Side-chain replacements in a minibinder against a bacterial antibiotic biosynthesis monooxygenase

The starting design was an 88-residue minibinder that laid its second and third helices against a mostly helical patch of a bacterial antibiotic biosynthesis monooxygenase. All structures and binding outcomes described here were computed, and none was measured.

Target sequence: MIARVWRGWTAPDDADRYERLLRTEILPDIAAQSGEGFRGAAVYRRPDGDDVAFMTVLRFASMDAVRRFVGTDPQEAHVPPAARALLRRFEDEAAHYDVVVDNREQ

Starting design: SNMTPEQLSAQLERVIARMKSLLENADDSNPAAIDELNFWLEMAQDAFAHAKEQYAGGKISKEEFKSALRELIAMGRRAMRRFIRRMQ

Predicted complex (target, then binder):
């Protein structure tokens, strides 16, 4: 199980619009395109100085599933144009973690 | 295909104009659908303006700009299809 983690920051006035974009377009599109290798997503937000930070965590069965999702260098992030218009800054690359403990099933 | 930035921009402008026309002609039978299409209209306008600024400023390439325009056109068309289905 792999967690793919990527962070972006909005202005406070843009945070709710970005969250709506994630919920209604970006995450559904990822789920539709990724197939059986995709295991779900979680998005976290917090105030962060003058910004609002968002952390997107995508779960995949394996690094092979990640490579099928991105189609290129797995660390590279594609940022949709609508997201680019809302994000003041974002990480250049996504980070990948082995999921070593997951007790949500209990 | 091999459309120019000007051709893609004109196509996106037509998509935006059609979204506006759908909203102008909508009855009030489904306020949630109207709110959703307004959201996507505003997103398309803002993202188009942002992409133009980035391209004019040399921050994105011609091919990146064209790719952004294609994605925005597709987004606007999906939003209109959902709207039409929800309004009957």
């Amino acid at each position: 199980m792999i967690a793919r983690v990527w962070r972006g920051w909005t202005a406070p006035d843009d945070a709710d619009r970005y969250e709506r974009l994630l919920r209604t377009e970006i995450l559904p599109d990822i789920a539709a395109q990724s197939g059986e290798g995709f295991r779900g997503a979680a998005v976290y937000r917090r105030p962060d100085g003058d910004d609002v930070a968002f952390m997107t965590v995508l779960r995949f069965a394996s690094m092979d599933a990640v490579r099928r999702f991105v189609g290129t260098d797995p660390q590279e992030a594609h940022v949709p144009p609508a997201a680019r218009a809302l994000l003041r800054r974002f990480e250049d690359e996504a980070a990948h973690y082995d999921v070593v403990v997951d007790n949500r099933e209990q | 295909s091999n459309m120019t930035p000007e051709q893609l921009s004109a196509q996106l402008e037509r998509v935006i104009a059609r979204m506006k026309s759908l909203l102008e002609n909508a009855d009030d039978s489904n306020p949630a659908a109207i709110d959703e299409l307004n959201f996507w209209l505003e997103m398309a306008q803002d993202a188009f303006a942002h992409a133009k600024e980035q391209y004019a400023g040399g921050k994105i390439s011609k091919e990146e700009f064209k790719s952004a325009l294609r994605e925005l056109i597709a987004m606007g068309r999906r939003a209109m299809r959902r709207f039409i289905r929800r309004m009957q």

On binder helix 2, D35 and D46 formed salt bridges with target R20 and R17, respectively, and F39 lay against both arginines. Binder W40 rested on target L21 and E25, while M43 and H50 met the target helix running from P81 to L86. From binder helix 3, A68, E71 and L72 gathered around target P81, and R78 paired with target E25. This design served as the current lead, from which each candidate was made, until a better predicted binder displaced it.

The first candidate carried M43I, replacing a methionine that touched target A82 and L86. Predicted binding was essentially unchanged, and the replacement was not kept. Isoleucine held on to A82 alone. Elsewhere, binder H50 gained a hydrogen bond to the backbone of target R84, and binder E71 lost one to target H78. A compact aliphatic side chain seemed adequate here.

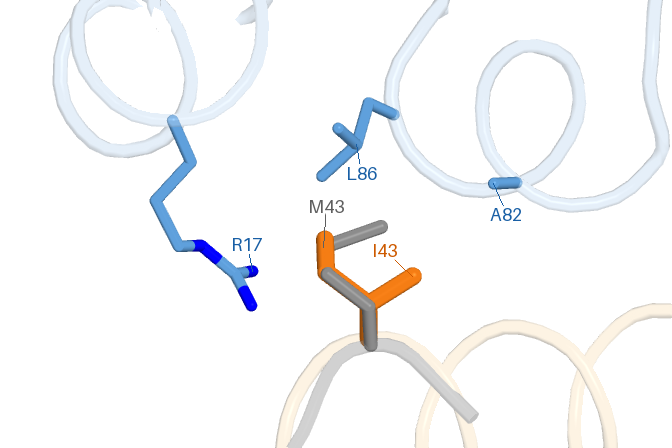
M43I near target R17, A82 and L86, with the old side chain in gray, the new one in orange and target residues in blue. The close-ups each come from a single predicted structure, whose polar contacts are dashed; the discussion ignores those that don't recur across predictions.

Next, D35Y, F39L and L72R altered the binder's bridge to target R20, its ring against R17 and R20, and its leucine on P81. The candidate was a far poorer predicted binder. It could not be placed reliably on the target, so its contacts were unknown. Lost charge pairing and lost nonpolar packing were both plausible causes.

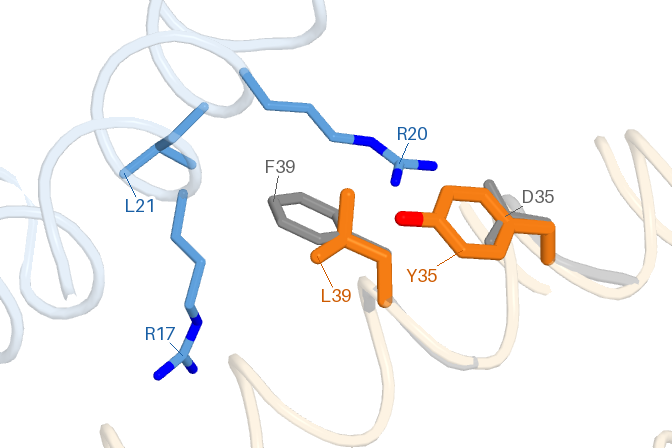
F39L and D35Y overlaid on the earlier design's pose, with target R17, R20 and L21.

D35N, H50S and E71L changed the partner of target R20, the histidine against target R84 and A85, and the glutamate that touched target H78 and P81. Together they were predicted to diminish binding sharply. No dependable pose emerged, though removing acidic groups beside an arginine and a histidine may have contributed.

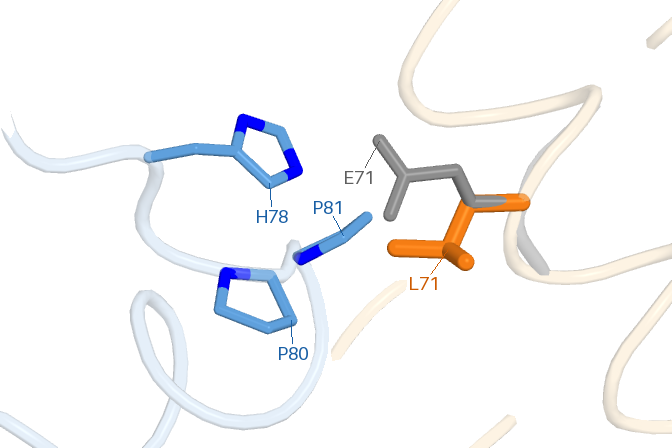
E71L overlaid on the earlier design's pose, with target H78, P80 and P81.

Another candidate combined D35Y, A47V and L72Y. The aspartate had paired with target R20, the alanine had grazed target P81, A82 and A85, and the leucine had rested on P81. This was expected to be a much weaker binder. Its placement was uncertain, but every replacement added bulk, which might have held the helices apart.

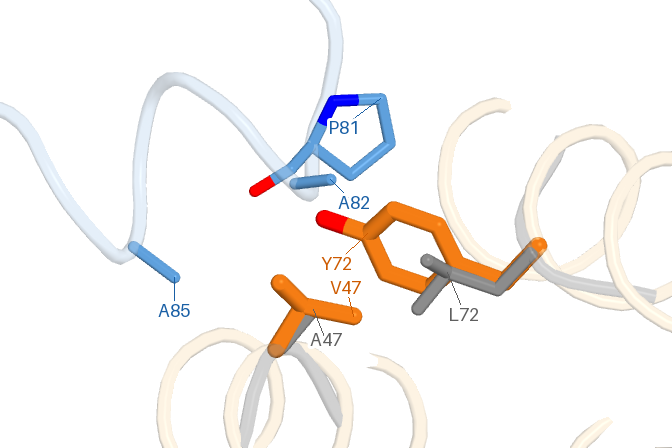
L72Y and A47V set on the earlier design's pose, beside target P81, A82 and A85.

M43Y put an aromatic ring where the binder's methionine met target A82 and L86. It was predicted to diminish binding greatly, and no trustworthy complex was obtained. A rigid ring probably did not fit a space that had accepted methionine and isoleucine.

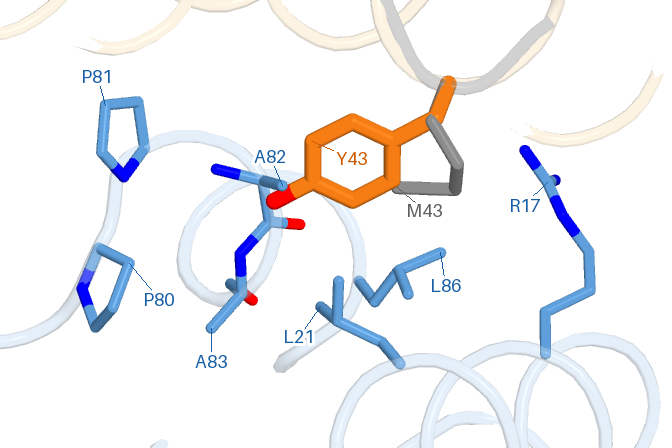
M43Y set on the earlier design's pose, among target R17, L21, P81, A82 and L86.

E42Y replaced a helix 2 glutamate that only brushed target R17. The result was a far poorer predicted binder with no settled pose. So slight a contact did not explain the loss, although a negative charge can attract an arginine without close packing.

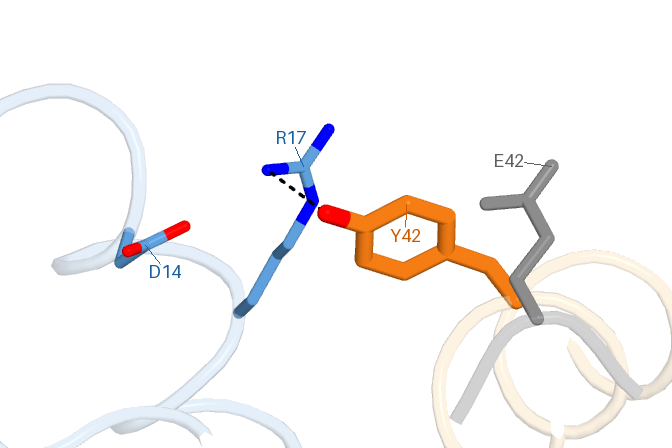
E42Y with target D14 and R17.

F39L was then tried alone, removing the binder's ring from target R17 and R20. The candidate was expected to be a much weaker binder, and its contacts could not be assigned. A flat aromatic face can stack against arginine in a way that leucine cannot, which may have been the difference.

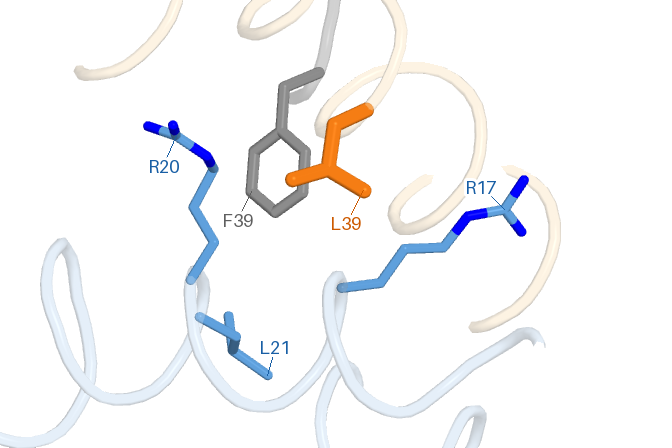
F39L with target R17, R20 and L21.

E71L, also alone, replaced the glutamate that hydrogen-bonded to target H78 and lay against P81. It gave a poorer predicted binder. Leucine still touched the proline but could not bond to the histidine, suggesting that nonpolar contact was only part of this position's job.

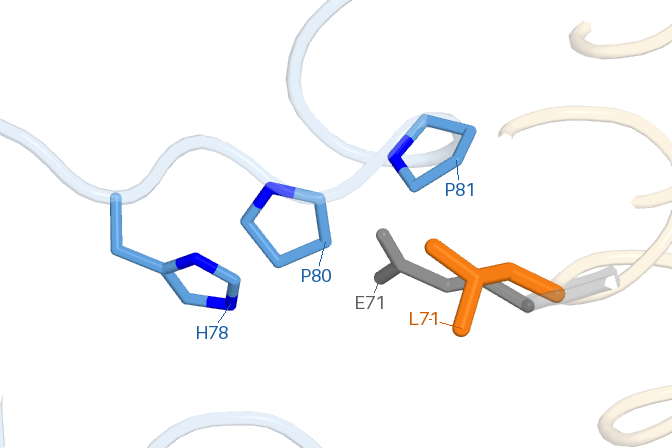
E71L with target H78, P80 and P81.

M43W brought tryptophan to the binder position facing target A82 and L86. This was predicted to diminish binding severely, leaving the pose unresolved. As with tyrosine, the likely trouble was too large a ring for the available space.

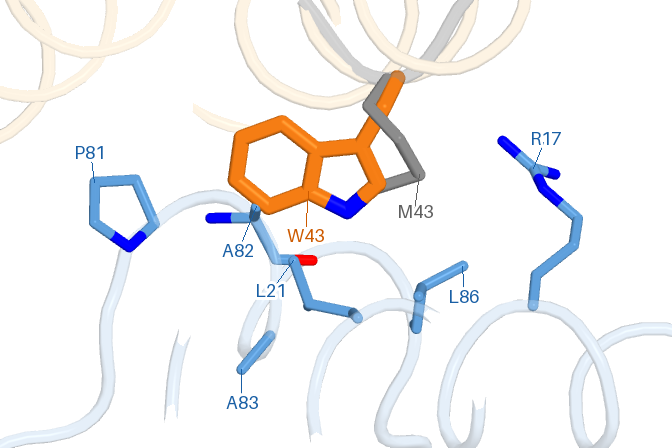
M43W overlaid on the earlier design's pose, among target R17, L21, P81, A82 and L86.

F39W enlarged the binder's ring against target R17 and R20. Predicted binding stayed about level, and the current lead was retained. Tryptophan kept both arginine contacts and reached target L21, while binder A47 settled against target A82. Preserving an aromatic face apparently sufficed, and the extra contacts brought no clear benefit.

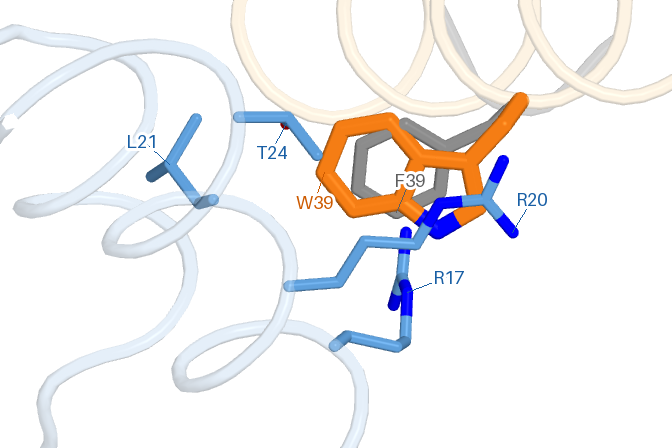
F39W with target R17, R20, L21 and T24.

E71N offered a shorter, neutral polar group in place of the glutamate at target H78 and P81. The candidate was expected to be a weaker binder. Asparagine kept the proline contact but lost the histidine bond, and binder H50 gained a bond to the backbone of target R84. Since the M43I candidate had lost the same histidine bond without a net penalty, the glutamate's charge may also have mattered.

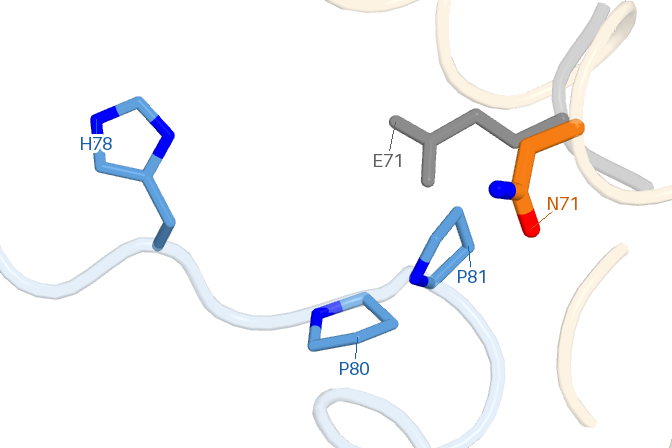
E71N with target H78, P80 and P81.

D35A, E71V and R78K came together, at binder positions that engaged target R20, target H78 and P81, and target E25, respectively. They produced a far poorer predicted binder that lacked a credible pose. Lysine preserved a positive charge, but both acids were gone, perhaps costing polar anchors on both helices.

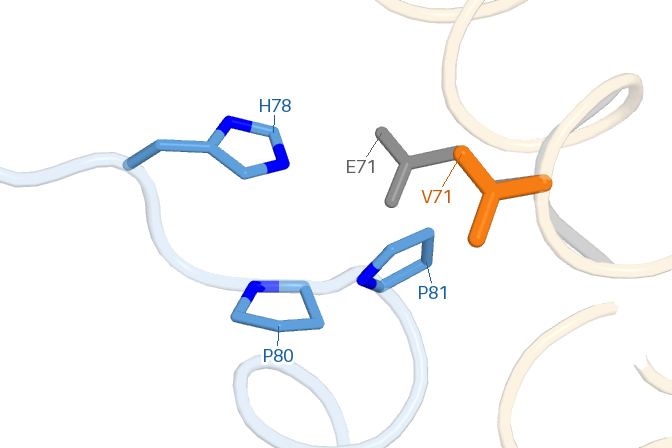
E71V set on the earlier design's pose, with target H78, P80 and P81.

D35G, R78K and R82V changed the binder's bridges to target R20 and E25, along with an arginine that skimmed E25. The set was predicted to diminish binding steeply. No reliable contacts were available to explain this, though glycine could have loosened helix 2 and charge pairing could have suffered at either site.

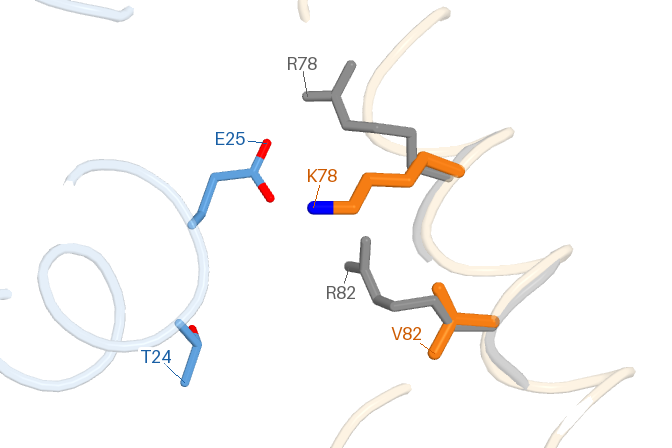
R78K and R82V overlaid on the earlier design's pose, with target T24 and E25.

M43I then returned with A47V and R82N. The methionine had touched target A82 and L86, the alanine had sat lightly by target P81, A82 and A85, and the arginine had just reached target E25. This candidate was expected to be a much weaker binder, with no well-defined placement. Because M43I alone was tolerated, suspicion fell on its companions or the combination, with crowding by valine one possibility.

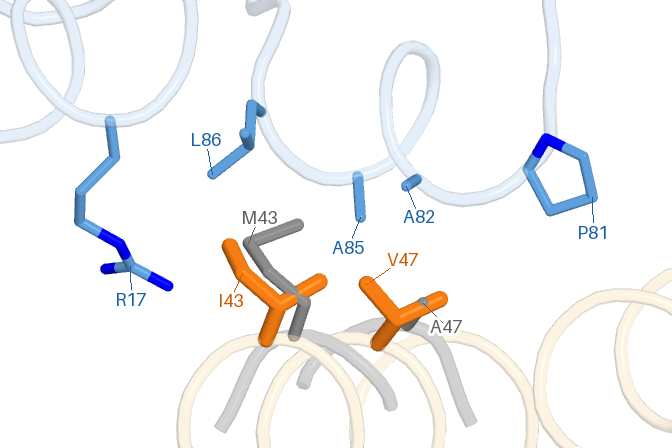
M43I and A47V with target R17, P81, A82, A85 and L86.

F39Y added a hydroxyl to the binder's ring beside target R17 and R20. It yielded a far poorer predicted binder whose pose remained undetermined. Given that tryptophan fitted, size alone was an unlikely cause. The hydroxyl may have pointed into a spot with no room or no hydrogen-bond partner.

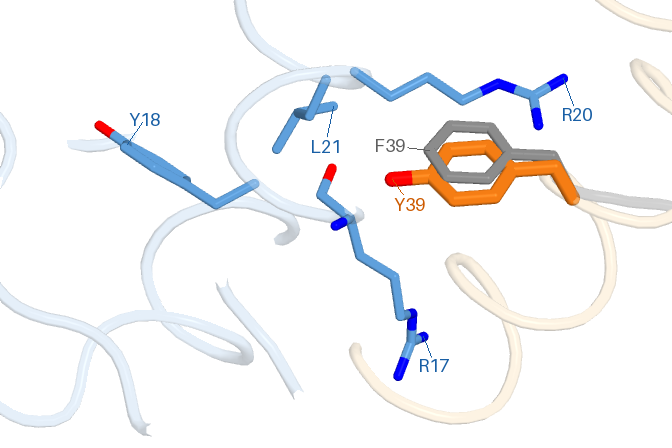
F39Y set on the earlier design's pose, with target R17, Y18, R20 and L21.

M43I, H50N and Q54S altered the methionine on target A82 and L86, the histidine on target R84 and A85, and a glutamine with no lasting target contact. Predicted binding hardly moved, so none was carried forward. Isoleucine kept both of the methionine's contacts, asparagine touched only A85, and binder E71 lost its bond to target H78. This end of helix 2 appeared fairly forgiving.

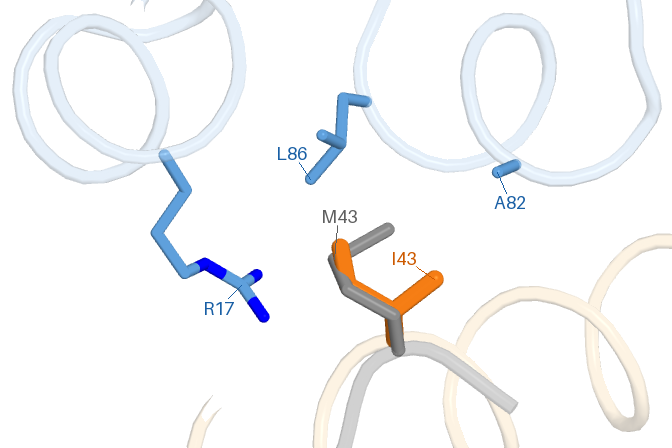
M43I with target R17, A82 and L86.

F39N exchanged the ring on target R17 and R20 for a small amide. The candidate was expected to be a far weaker binder and could not be positioned with confidence. This fitted the inference that binder position 39 needed a broad aromatic face with a nonpolar tip.

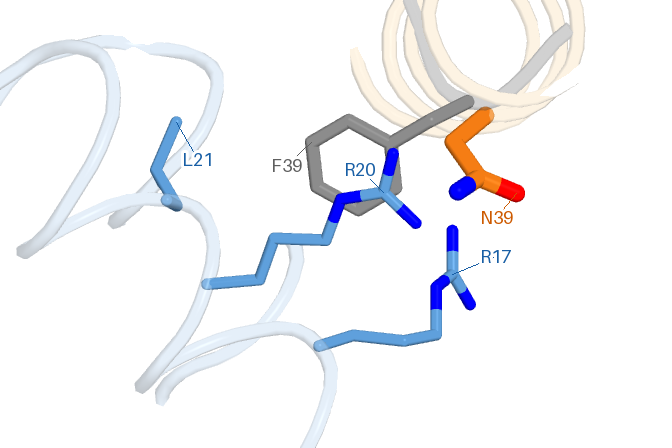
F39N overlaid on the earlier design's pose, with target R17, R20 and L21.

E36D shortened a helix 2 glutamate that made only glancing contact with target R20. It was predicted to boost binding, and this candidate became the current lead. The aspartate formed a salt bridge with R20, next to the one from binder D35, and binder A47 came to rest on target A82. The shorter, less flexible side chain probably held the same charge in a better place.

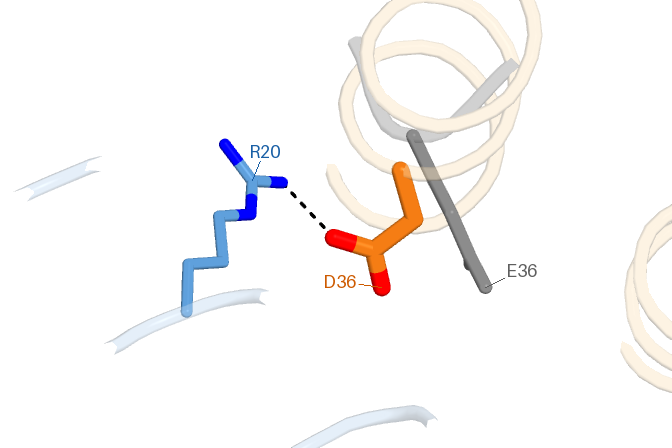
E36D with target R20.

With E36D in place, W40K, M43I and E64Q were introduced together. In the current lead, the tryptophan lay on target L21, T24 and E25, the methionine touched target L21, A82 and L86, and the glutamate had no consistent target partner. The candidate was a better predicted binder, and all three replacements were kept. Lysine formed a salt bridge with target E25, isoleucine touched only A82, and glutamine still lacked a steady contact. Binder E42 gained a bridge to target R17, while binder A47 lost its packing against A82. Trading packing for charge pairing was a plausible reason for the gain, but no single replacement could be credited.

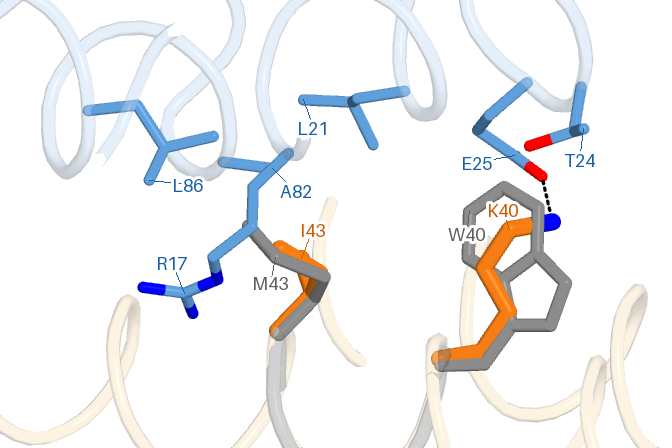
M43I and W40K with target R17, L21, T24, E25, A82 and L86.

That candidate was the best overall. Carrying E36D, W40K, M43I and E64Q, it was expected to be a far stronger binder than the starting design, and its interface was modelled with confidence.

Final design: SNMTPEQLSAQLERVIARMKSLLENADDSNPAAIDDLNFKLEIAQDAFAHAKEQYAGGKISKEQFKSALRELIAMGRRAMRRFIRRMQ

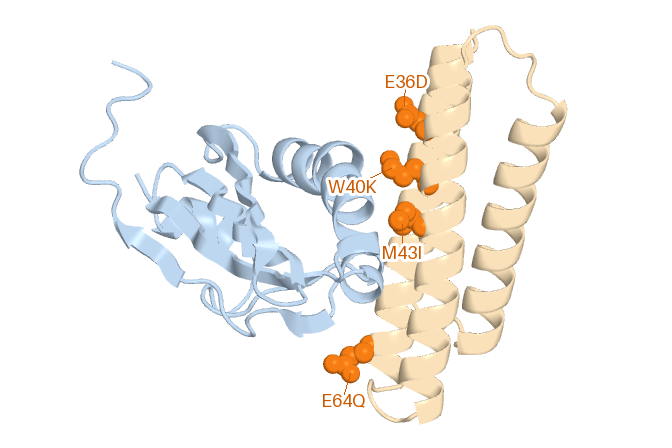
The final complex, with the target in pale blue, the binder in pale orange and the side chains that differ from the start as orange spheres.

The predictions favored a binder that matched the target's charges around a closely fitted nonpolar center. In the best design, acidic D35 and D36 faced target R20, acidic E42 and D46 faced target R17, and basic K40 and R78 faced target E25, which binder M75 also touched. Aspartate was preferred to glutamate at binder position 36. Position 39 suited phenylalanine or tryptophan against the target arginines, and position 43 suited methionine or isoleucine against target A82. Binder A68, E71 and L72 covered target P81, with glutamate the preferred partner for target H78, while binder H50 supplied a seemingly more adaptable contact with target R84 and A85.

The predictions disfavored leucine, asparagine or tyrosine at binder position 39, tyrosine at 42, large aromatic rings at 43, and leucine or asparagine at 71. Every candidate that replaced binder D35, A47, L72, R78 or R82 was also a much poorer predicted binder, but those replacements came only in combinations, so their individual costs remained unknown.